# Designing a nanobody against a STAS-like domain-containing protein

Target, from Roseibium sp.: MDIVVRNIVPNCDTNADGALIKAALTEHLCADRLVTVDFSGINNVTSSFVNTAFLELIEEFGARKFKSVVSVANATKQTADMIKRRVTGQTGKLASVA

Starting nanobody: QVQLVESGGGLVQAGGSLRLSCAASGFTSGVWRMEWYRQAPGKEREGVARISGDGHGTRYADSVKGRFTISRDNAKNTVYLQMNSLKPEDTAVYYCNVAVKRDLIFLTNYWGQGTQVTVSA

A model of the two together, with the target as the first chain:
Amino acid sequence: MDIVVRNIVPNCDTNADGALIKAALTEHLCADRLVTVDFSGINNVTSSFVNTAFLELIEEFGARKFKSVVSVANATKQTADMIKRRVTGQTGKLASVA
Amino acid sequence: QVQLVESGGGLVQAGGSLRLSCAASGFTSGVWRMEWYRQAPGKEREGVARISGDGHGTRYADSVKGRFTISRDNAKNTVYLQMNSLKPEDTAVYYCNVAVKRDLIFLTNYWGQGTQVTVSA
Repeated sequence: MDIVVRNIVPNCDTNADGALIKAALTEHLCADRLVTVDFSGINNVTSSFVNTAFLELIEEFGARKFKSVVSVANATKQTADMIKRRVTGQTGKLASVA
Repeated sequence: QVQLVESGGGLVQAGGSLRLSCAASGFTSGVWRMEWYRQAPGKEREGVARISGDGHGTRYADSVKGRFTISRDNAKNTVYLQMNSLKPEDTAVYYCNVAVKRDLIFLTNYWGQGTQVTVSA
């Protein structure tokens, strides 16, 4: 149900860090099983991490599926802003939805 | 506006039962997660029970496992906490917490005002 990021990676700096989170999320997405990504203890993330962990899955599964299965909790402002900026980028792949 | 209305608290003797309710309203989309927390005087707030929006993910604090049951009525957007075999140690203010996706995939937490549960020896 919950993926606690710091239990999987020590920080969120690289594509390789992102790939570990991507792999865990992929299981939930394939199973249509709701999951919360918990960023407790993580102060910041890079665009490389977010692109791999989230954007690649949005491209693979589609924005509607991703949004229906995945949630984020306990992100710092920096982390939330980075995630939002990347997932709502040029084409609005994950559009802001009330 | 988002509103959480808690009810069902009160005074009960040890060994007794109570059922807490938390009715959630004012959400434009489905609730992602509902939880019960409790706080005894002079202690930190602690999680008691959690249920996911799809009903599959329930989780309990070790201190209440086997005695408390969390459940949800999606039609009423209401979560319940059935508390059996109550002990004086269960005396606390119980808070409902509701997590909702308001901004993209980010969760926002809402809290009720709390309902007092007092268990006498």

The site combines a target strand (V70 to A73), a helical face (A80, I83, K84), and a patch around D2, L34 and T36. The binder's CDR3 pairs backbones with the strand and leans against the helix, while CDR1 and CDR2 cover the patch.

All structures and outcomes here are computed, with none measured. Numbering runs sequentially along each chain rather than by an antibody scheme, and residues belong to the binder unless labelled as the target's. Each step modifies the current lead, the best design so far.

## Step 1: R50M and K101D

R50 in CDR2 touches target M1 and forms a salt bridge with target D2. K101 in CDR3 hydrogen-bonds to the backbone of target K67 and V70. How would you characterise binding after both replacements?

Prediction: Greatly impaired. No reliable complex emerges, so the starting design stays. Losing both positive side chains may be responsible, but their effects cannot be separated.

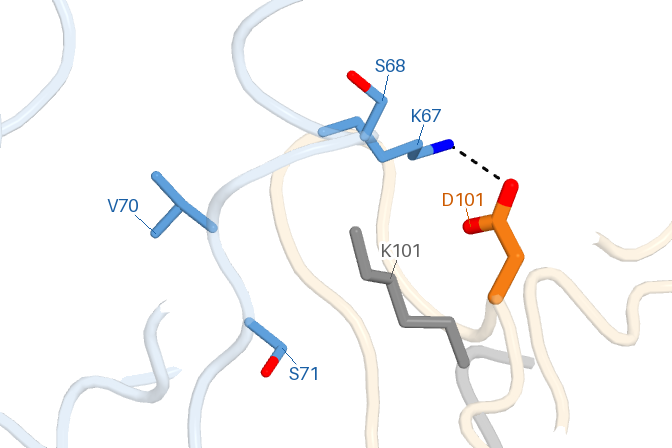
K101D near target K67, V70 and S71, with the old side chain gray, the new one orange and target residues blue. Throughout, dashed lines are the polar contacts of just the one model drawn; the text counts only contacts that most of the models share.

## Step 2: F106W

F106 in CDR3 nestles among target V72, A80, I83 and K84. Would tryptophan be worth keeping?

Prediction: No, expected binding declines sharply, and the binder cannot be placed with confidence. The larger ring system probably overfills this pocket.

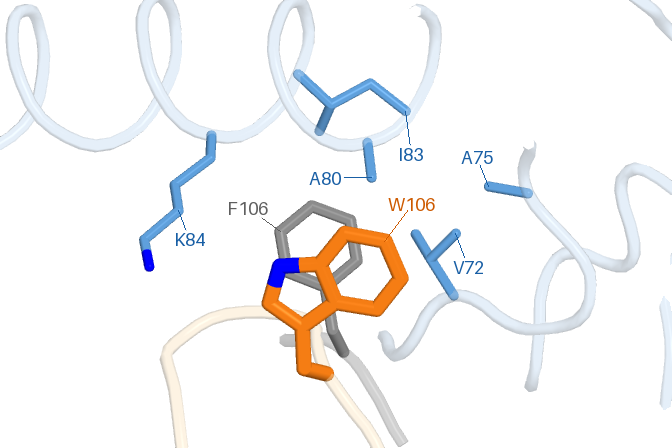
F106W with target V72, A80, I83 and K84.

## Step 3: S52Y

S52 in CDR2 makes no lasting target contact. How does tyrosine alter the interaction?

Prediction: It is enhanced, and S52Y joins the lead. Y52 rests against target M1, L34 and T36 and hydrogen-bonds to target D2, T36 and the M1 backbone. Its hydroxyl-tipped ring seems to span a gap that serine cannot.

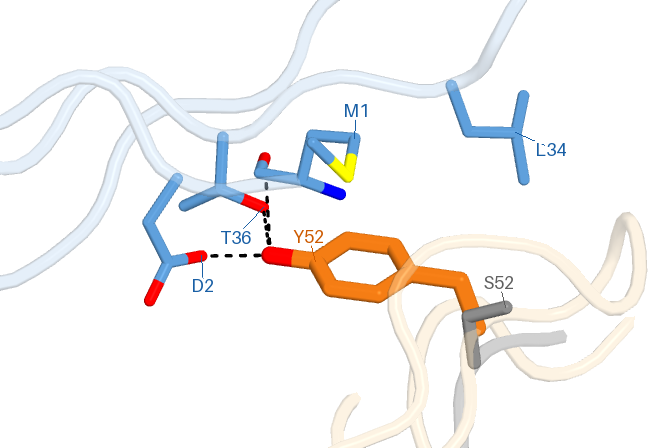
S52Y with target M1, D2, L34 and T36.

## Step 4: R50N and K101R

R50 pairs with target D2, while K101 bonds to the target's K67 and V70 backbone and touches its S71. What is the binding outcome of this pair?

Prediction: Improved binding, and both replacements carry forward. N50 gives up the salt bridge and touches target M1. R101 keeps the backbone bonds and adds one to target S71, plausibly because arginine offers more donors. Y52 and R59 also gain bonds to target backbone, while W32 loses some packing. Neither replacement can take sole credit.

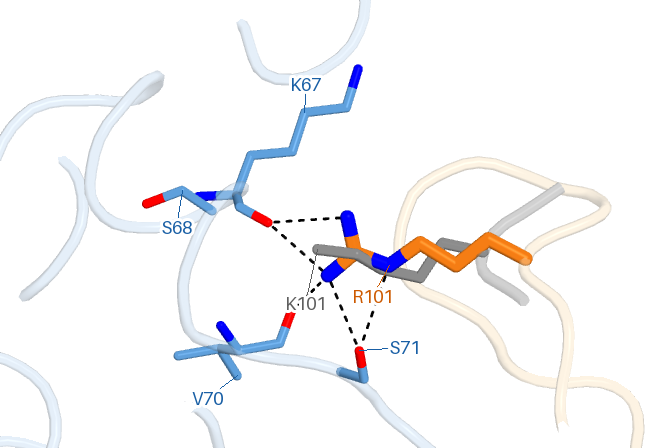
K101R with target K67, S68, V70 and S71.

## Step 5: A49W

A49 is a framework residue without steady target contact. If tryptophan were adopted, would it be worth keeping?

Prediction: Yes, modelled binding improves, and W49 enters the lead. It makes no steady contact either, so the effect is presumably indirect. W32 regains packing on target V69 and V70 and switches its hydrogen bond from target S71 to T36. Binder R33 loses its bond to target T36, and R59 is no longer near the like-charged target R33.

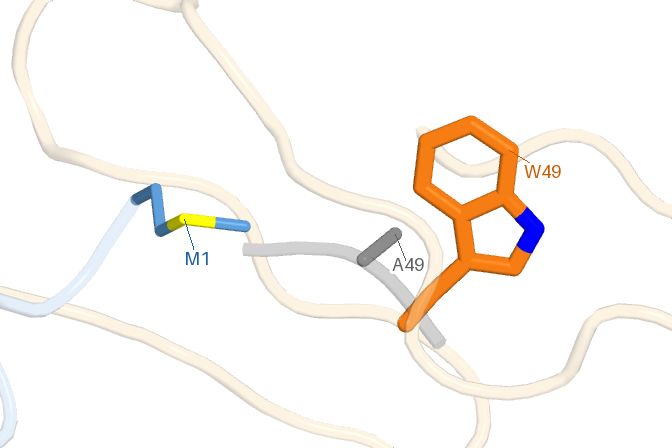
A49W with target M1.

## Step 6: Y52V and D103S

Y52 now lies along target L34, V35 and T36, bonding to target D2 and T36. D103 in CDR3 forms a salt bridge with target K84. How do these replacements alter the interaction?

Prediction: It is greatly diminished, and the lead stands. V52 only grazes target L34, and S103 scarcely reaches target K84. Either loss could matter.

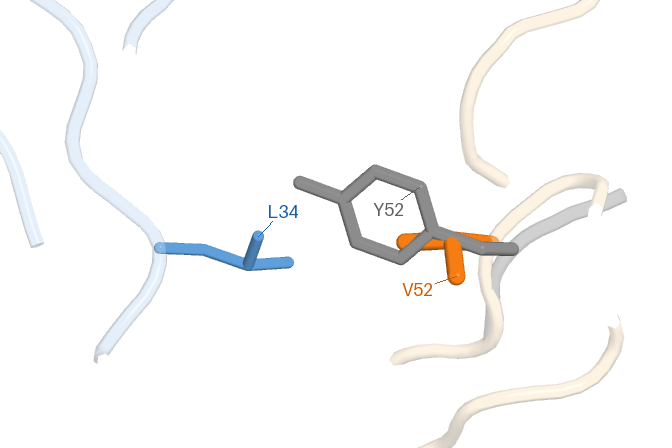
Y52V with target L34, the old binder overlaid on the new pose.

## Step 7: D54N

D54 in CDR2 touches target L34 and hydrogen-bonds to its backbone. How would you characterise binding with asparagine?

Prediction: Impaired, so D54 stays. N54 keeps the packing but loses the hydrogen bond, and Y52 slips off target T36. Asparagine is similar in size, which suggests the carboxylate is the better acceptor here.

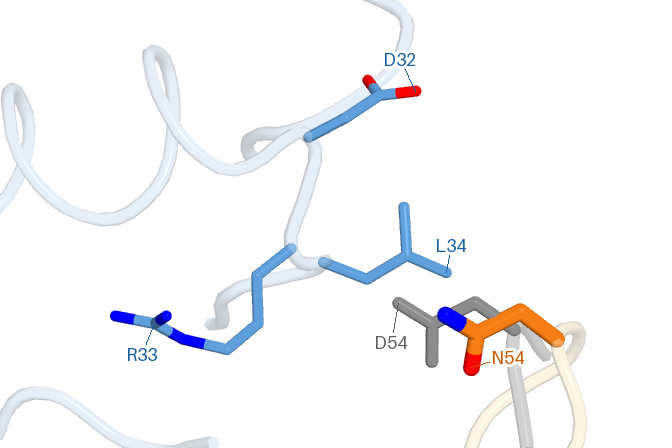
D54N with target D32, R33 and L34.

## Step 8: R101N

R101 bonds to target S71 and the target backbone at K67 and V70. Is asparagine worth adopting?

Prediction: No, computed binding declines. N101 retains only the bond to target S71. It is probably too short to reach the backbone carbonyls that lysine and arginine both find.

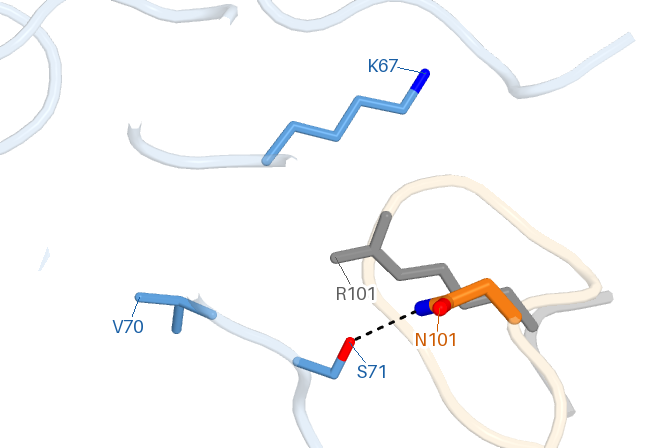
R101N with target K67, V70 and S71.

## Step 9: D54L

D54 holds target L34 through packing and a backbone hydrogen bond. What does leucine do to the interaction?

Prediction: It is greatly diminished, leaving the lead unchanged. L54 has no stable contact, and Y52 loses its packing on target T36. Although the neighbouring target side chain is hydrophobic, the backbone bond, which leucine cannot supply, seems to matter more.

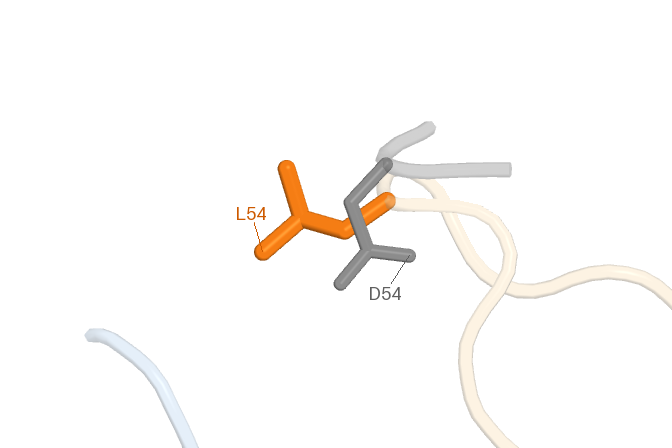
D54L, with the old binder overlaid on the new pose and no target residue in range.

## Step 10: I105V

I105 in CDR3 packs against target K67, V72 and L94, and pairs backbones with target V72. What is the binding outcome with valine?

Prediction: Impaired binding, so I105 remains. V105 preserves the pairing but no longer reaches target L94. Being one carbon smaller, it probably leaves hydrophobic space unfilled.

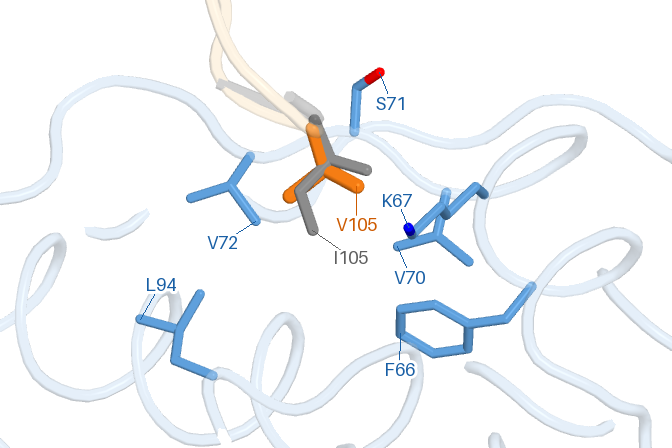
I105V with target K67, V70, V72 and L94.

## Step 11: I105F

I105 sits among target K67, V72 and L94. Would phenylalanine be worth keeping?

Prediction: Not especially; expected binding barely changes, and the lead retains isoleucine. F105 keeps the backbone pairing and touches target F66, V70, S71, V72, I83 and L94, though not K67. There appears to be room for a ring, but broader contact brings no clear gain.

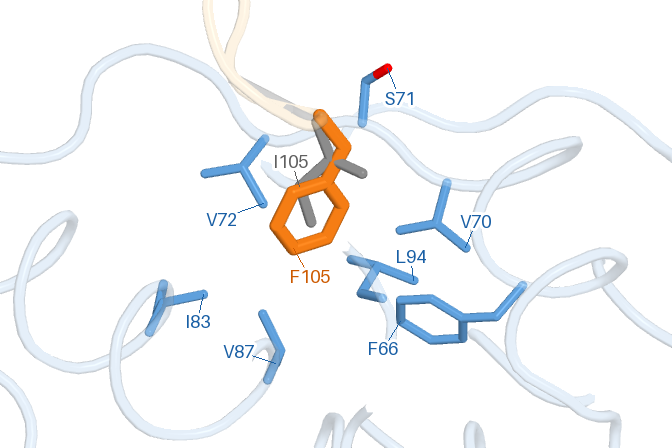
I105F with target F66, V72, I83 and L94.

## Step 12: Y52V

Y52 bonds to target D2 and T36 and covers target L34 to T36. How does valine alter the interaction when D103 is left intact?

Prediction: It is greatly diminished, so Y52 stays. V52 only brushes target L34, and H56 loses contact with target R33. Valine lacks tyrosine's reach and hydroxyl. This replacement alone could account for step 6, leaving the value of D103 unresolved.

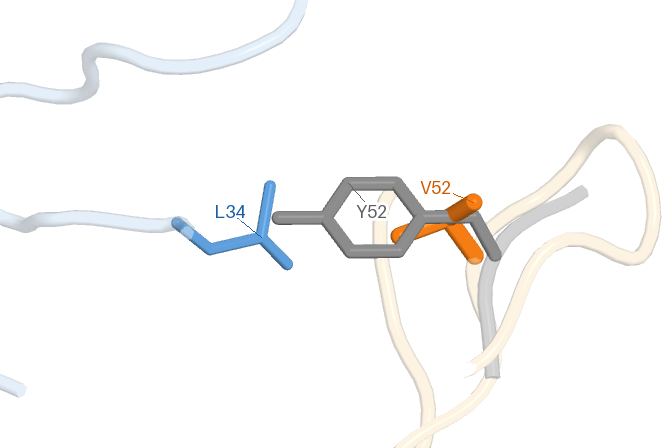
Y52V beside target L34, with the old binder superimposed on the new pose.

## Step 13: F106L

F106 contacts target V72, A80, I83 and K84. How would you characterise binding with leucine?

Prediction: Impaired, and F106 is retained. L106 misses target I83, while L104 and I105 lose target L94. New contacts from L104 and N109 do not compensate. Together with step 2, this suggests a pocket sized for phenylalanine.

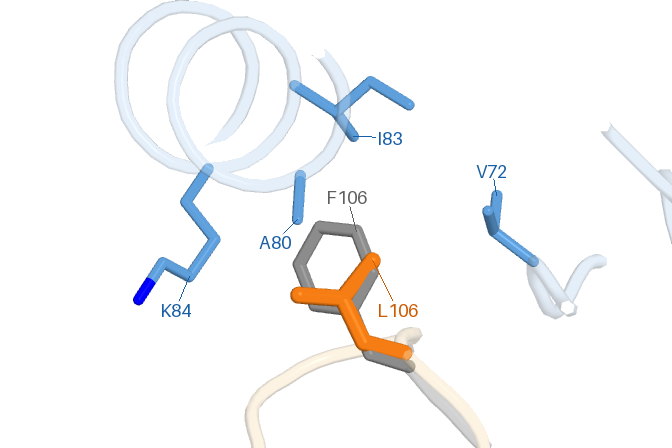
F106L with target V72, A80, I83 and K84.

## Step 14: G53S and R101E

G53 in CDR2 lightly touches target L34, and R101 bonds to target K67, V70 and S71. Is this pair worth adopting?

Prediction: No, modelled binding declines steeply. S53 remains peripheral, E101 loses the hydrogen bonds, and CDR3 sheds packing on target L94 and V72. A carboxylate should suit backbone carbonyls poorly, although G53S may share the blame.

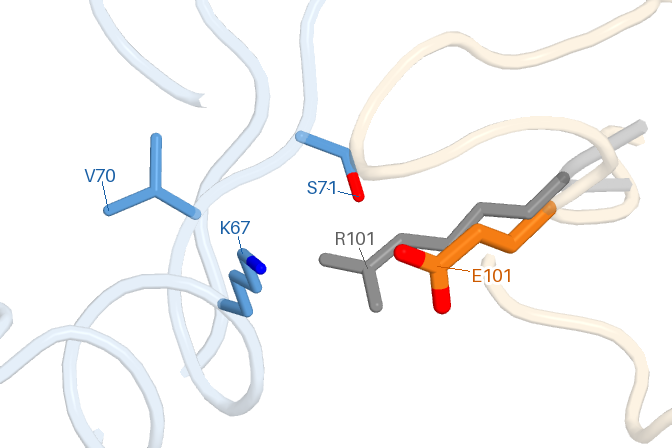
R101E with target K67, V70 and S71.

## Step 15: G30S and N50F

G30 in CDR1 has no steady target contact, and N50 only just reaches target D2. How do these replacements alter the interaction?

Prediction: It is greatly diminished, and neither is kept. S30 remains out of contact, F50 skims target M1, and Y52 loses packing on target T36. These small shifts explain neither the size of the drop nor which replacement causes it.

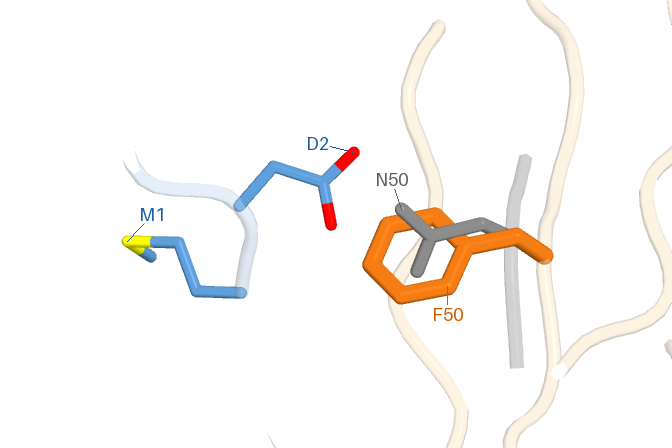
N50F with target M1 and D2.

## Step 16: D54E

D54 touches target L34 and bonds to its backbone. What is the binding outcome with glutamate?

Prediction: Greatly impaired binding, so the lead holds. E54 makes no lasting contact, Y52 loses packing on target V35 and T36, and H56 leaves target R33. The charge is unchanged, so the extra length probably misplaces the carboxylate.

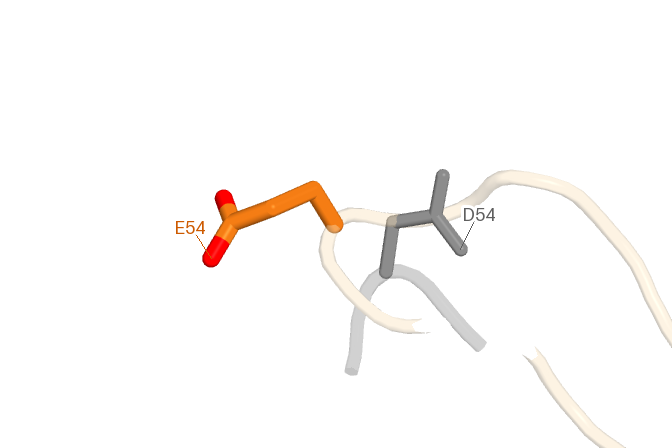
D54E, with the old binder superimposed on the new pose and no target residue near enough to draw.

## Step 17: G53T

G53 makes only glancing contact with target L34. Would threonine be worth keeping?

Prediction: No, expected binding declines. T53 adds no real contact, while L104 shifts toward target K84 and V87 and, like I105, loses target L94. Glycine may permit a favourable loop shape, but the local contacts do not explain the result.

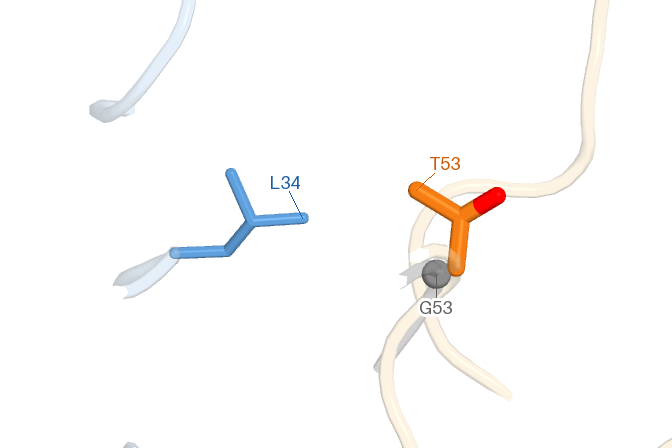
G53T with target L34.

## Step 18: L107I

L107 in CDR3 rests on target T36, S71, V72 and A73, and pairs backbones with target V72. How does isoleucine alter the interaction?

Prediction: It is diminished, so L107 stays. I107 keeps the pairing but packs only against target A73, and Y52 loses packing on target T36. Branching nearer the backbone seems to fit this surface less well.

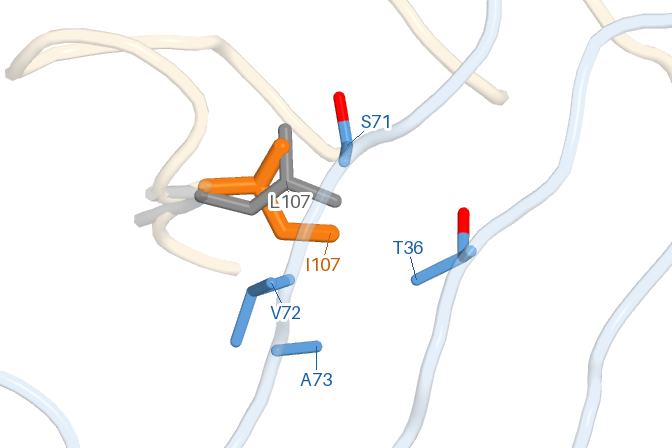
L107I with target T36, S71, V72 and A73.

## The final design

The best design comes from step 5 and carries A49W, R50N, S52Y and K101R. Its interface is confidently modelled, and it is predicted to bind far better than the start.

Final sequence: QVQLVESGGGLVQAGGSLRLSCAASGFTSGVWRMEWYRQAPGKEREGVWNIYGDGHGTRYADSVKGRFTISRDNAKNTVYLQMNSLKPEDTAVYYCNVAVRRDLIFLTNYWGQGTQVTVSA

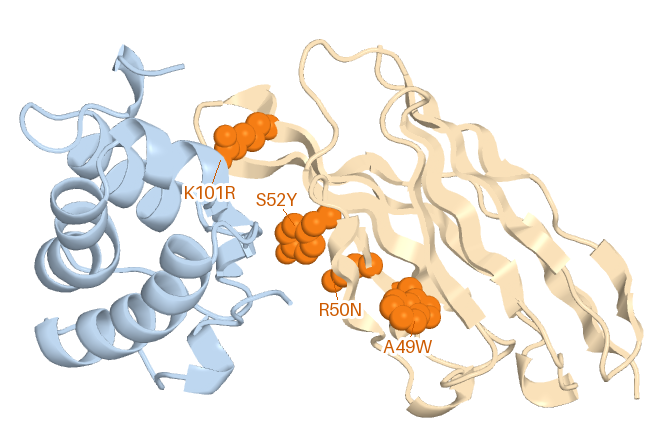
The final complex, with the target pale blue, the binder pale orange and side chains that differ from the start as orange spheres.

## What this target wants

In CDR3, the predictions favor backbone pairing with target V72, supported by well-fitted hydrophobic side chains: isoleucine or phenylalanine at 105, phenylalanine at 106 and leucine at 107. Position 101 suits a long, positive hydrogen-bond donor facing the target's K67 and V70 backbone. D103 pairs with target K84, though its contribution is never isolated.

In CDR2, they favor tyrosine at 52 for packing and hydrogen bonding around target D2 and T36, glycine at 53, and aspartate at 54 for the target L34 backbone. W32, never varied, packs between patch and strand, and framework W49 appears to help indirectly.

The predictions argue against small side chains at 52 or 105, short or acidic ones at 101, tryptophan or leucine at 106, and even conservative replacements at 54 and 107.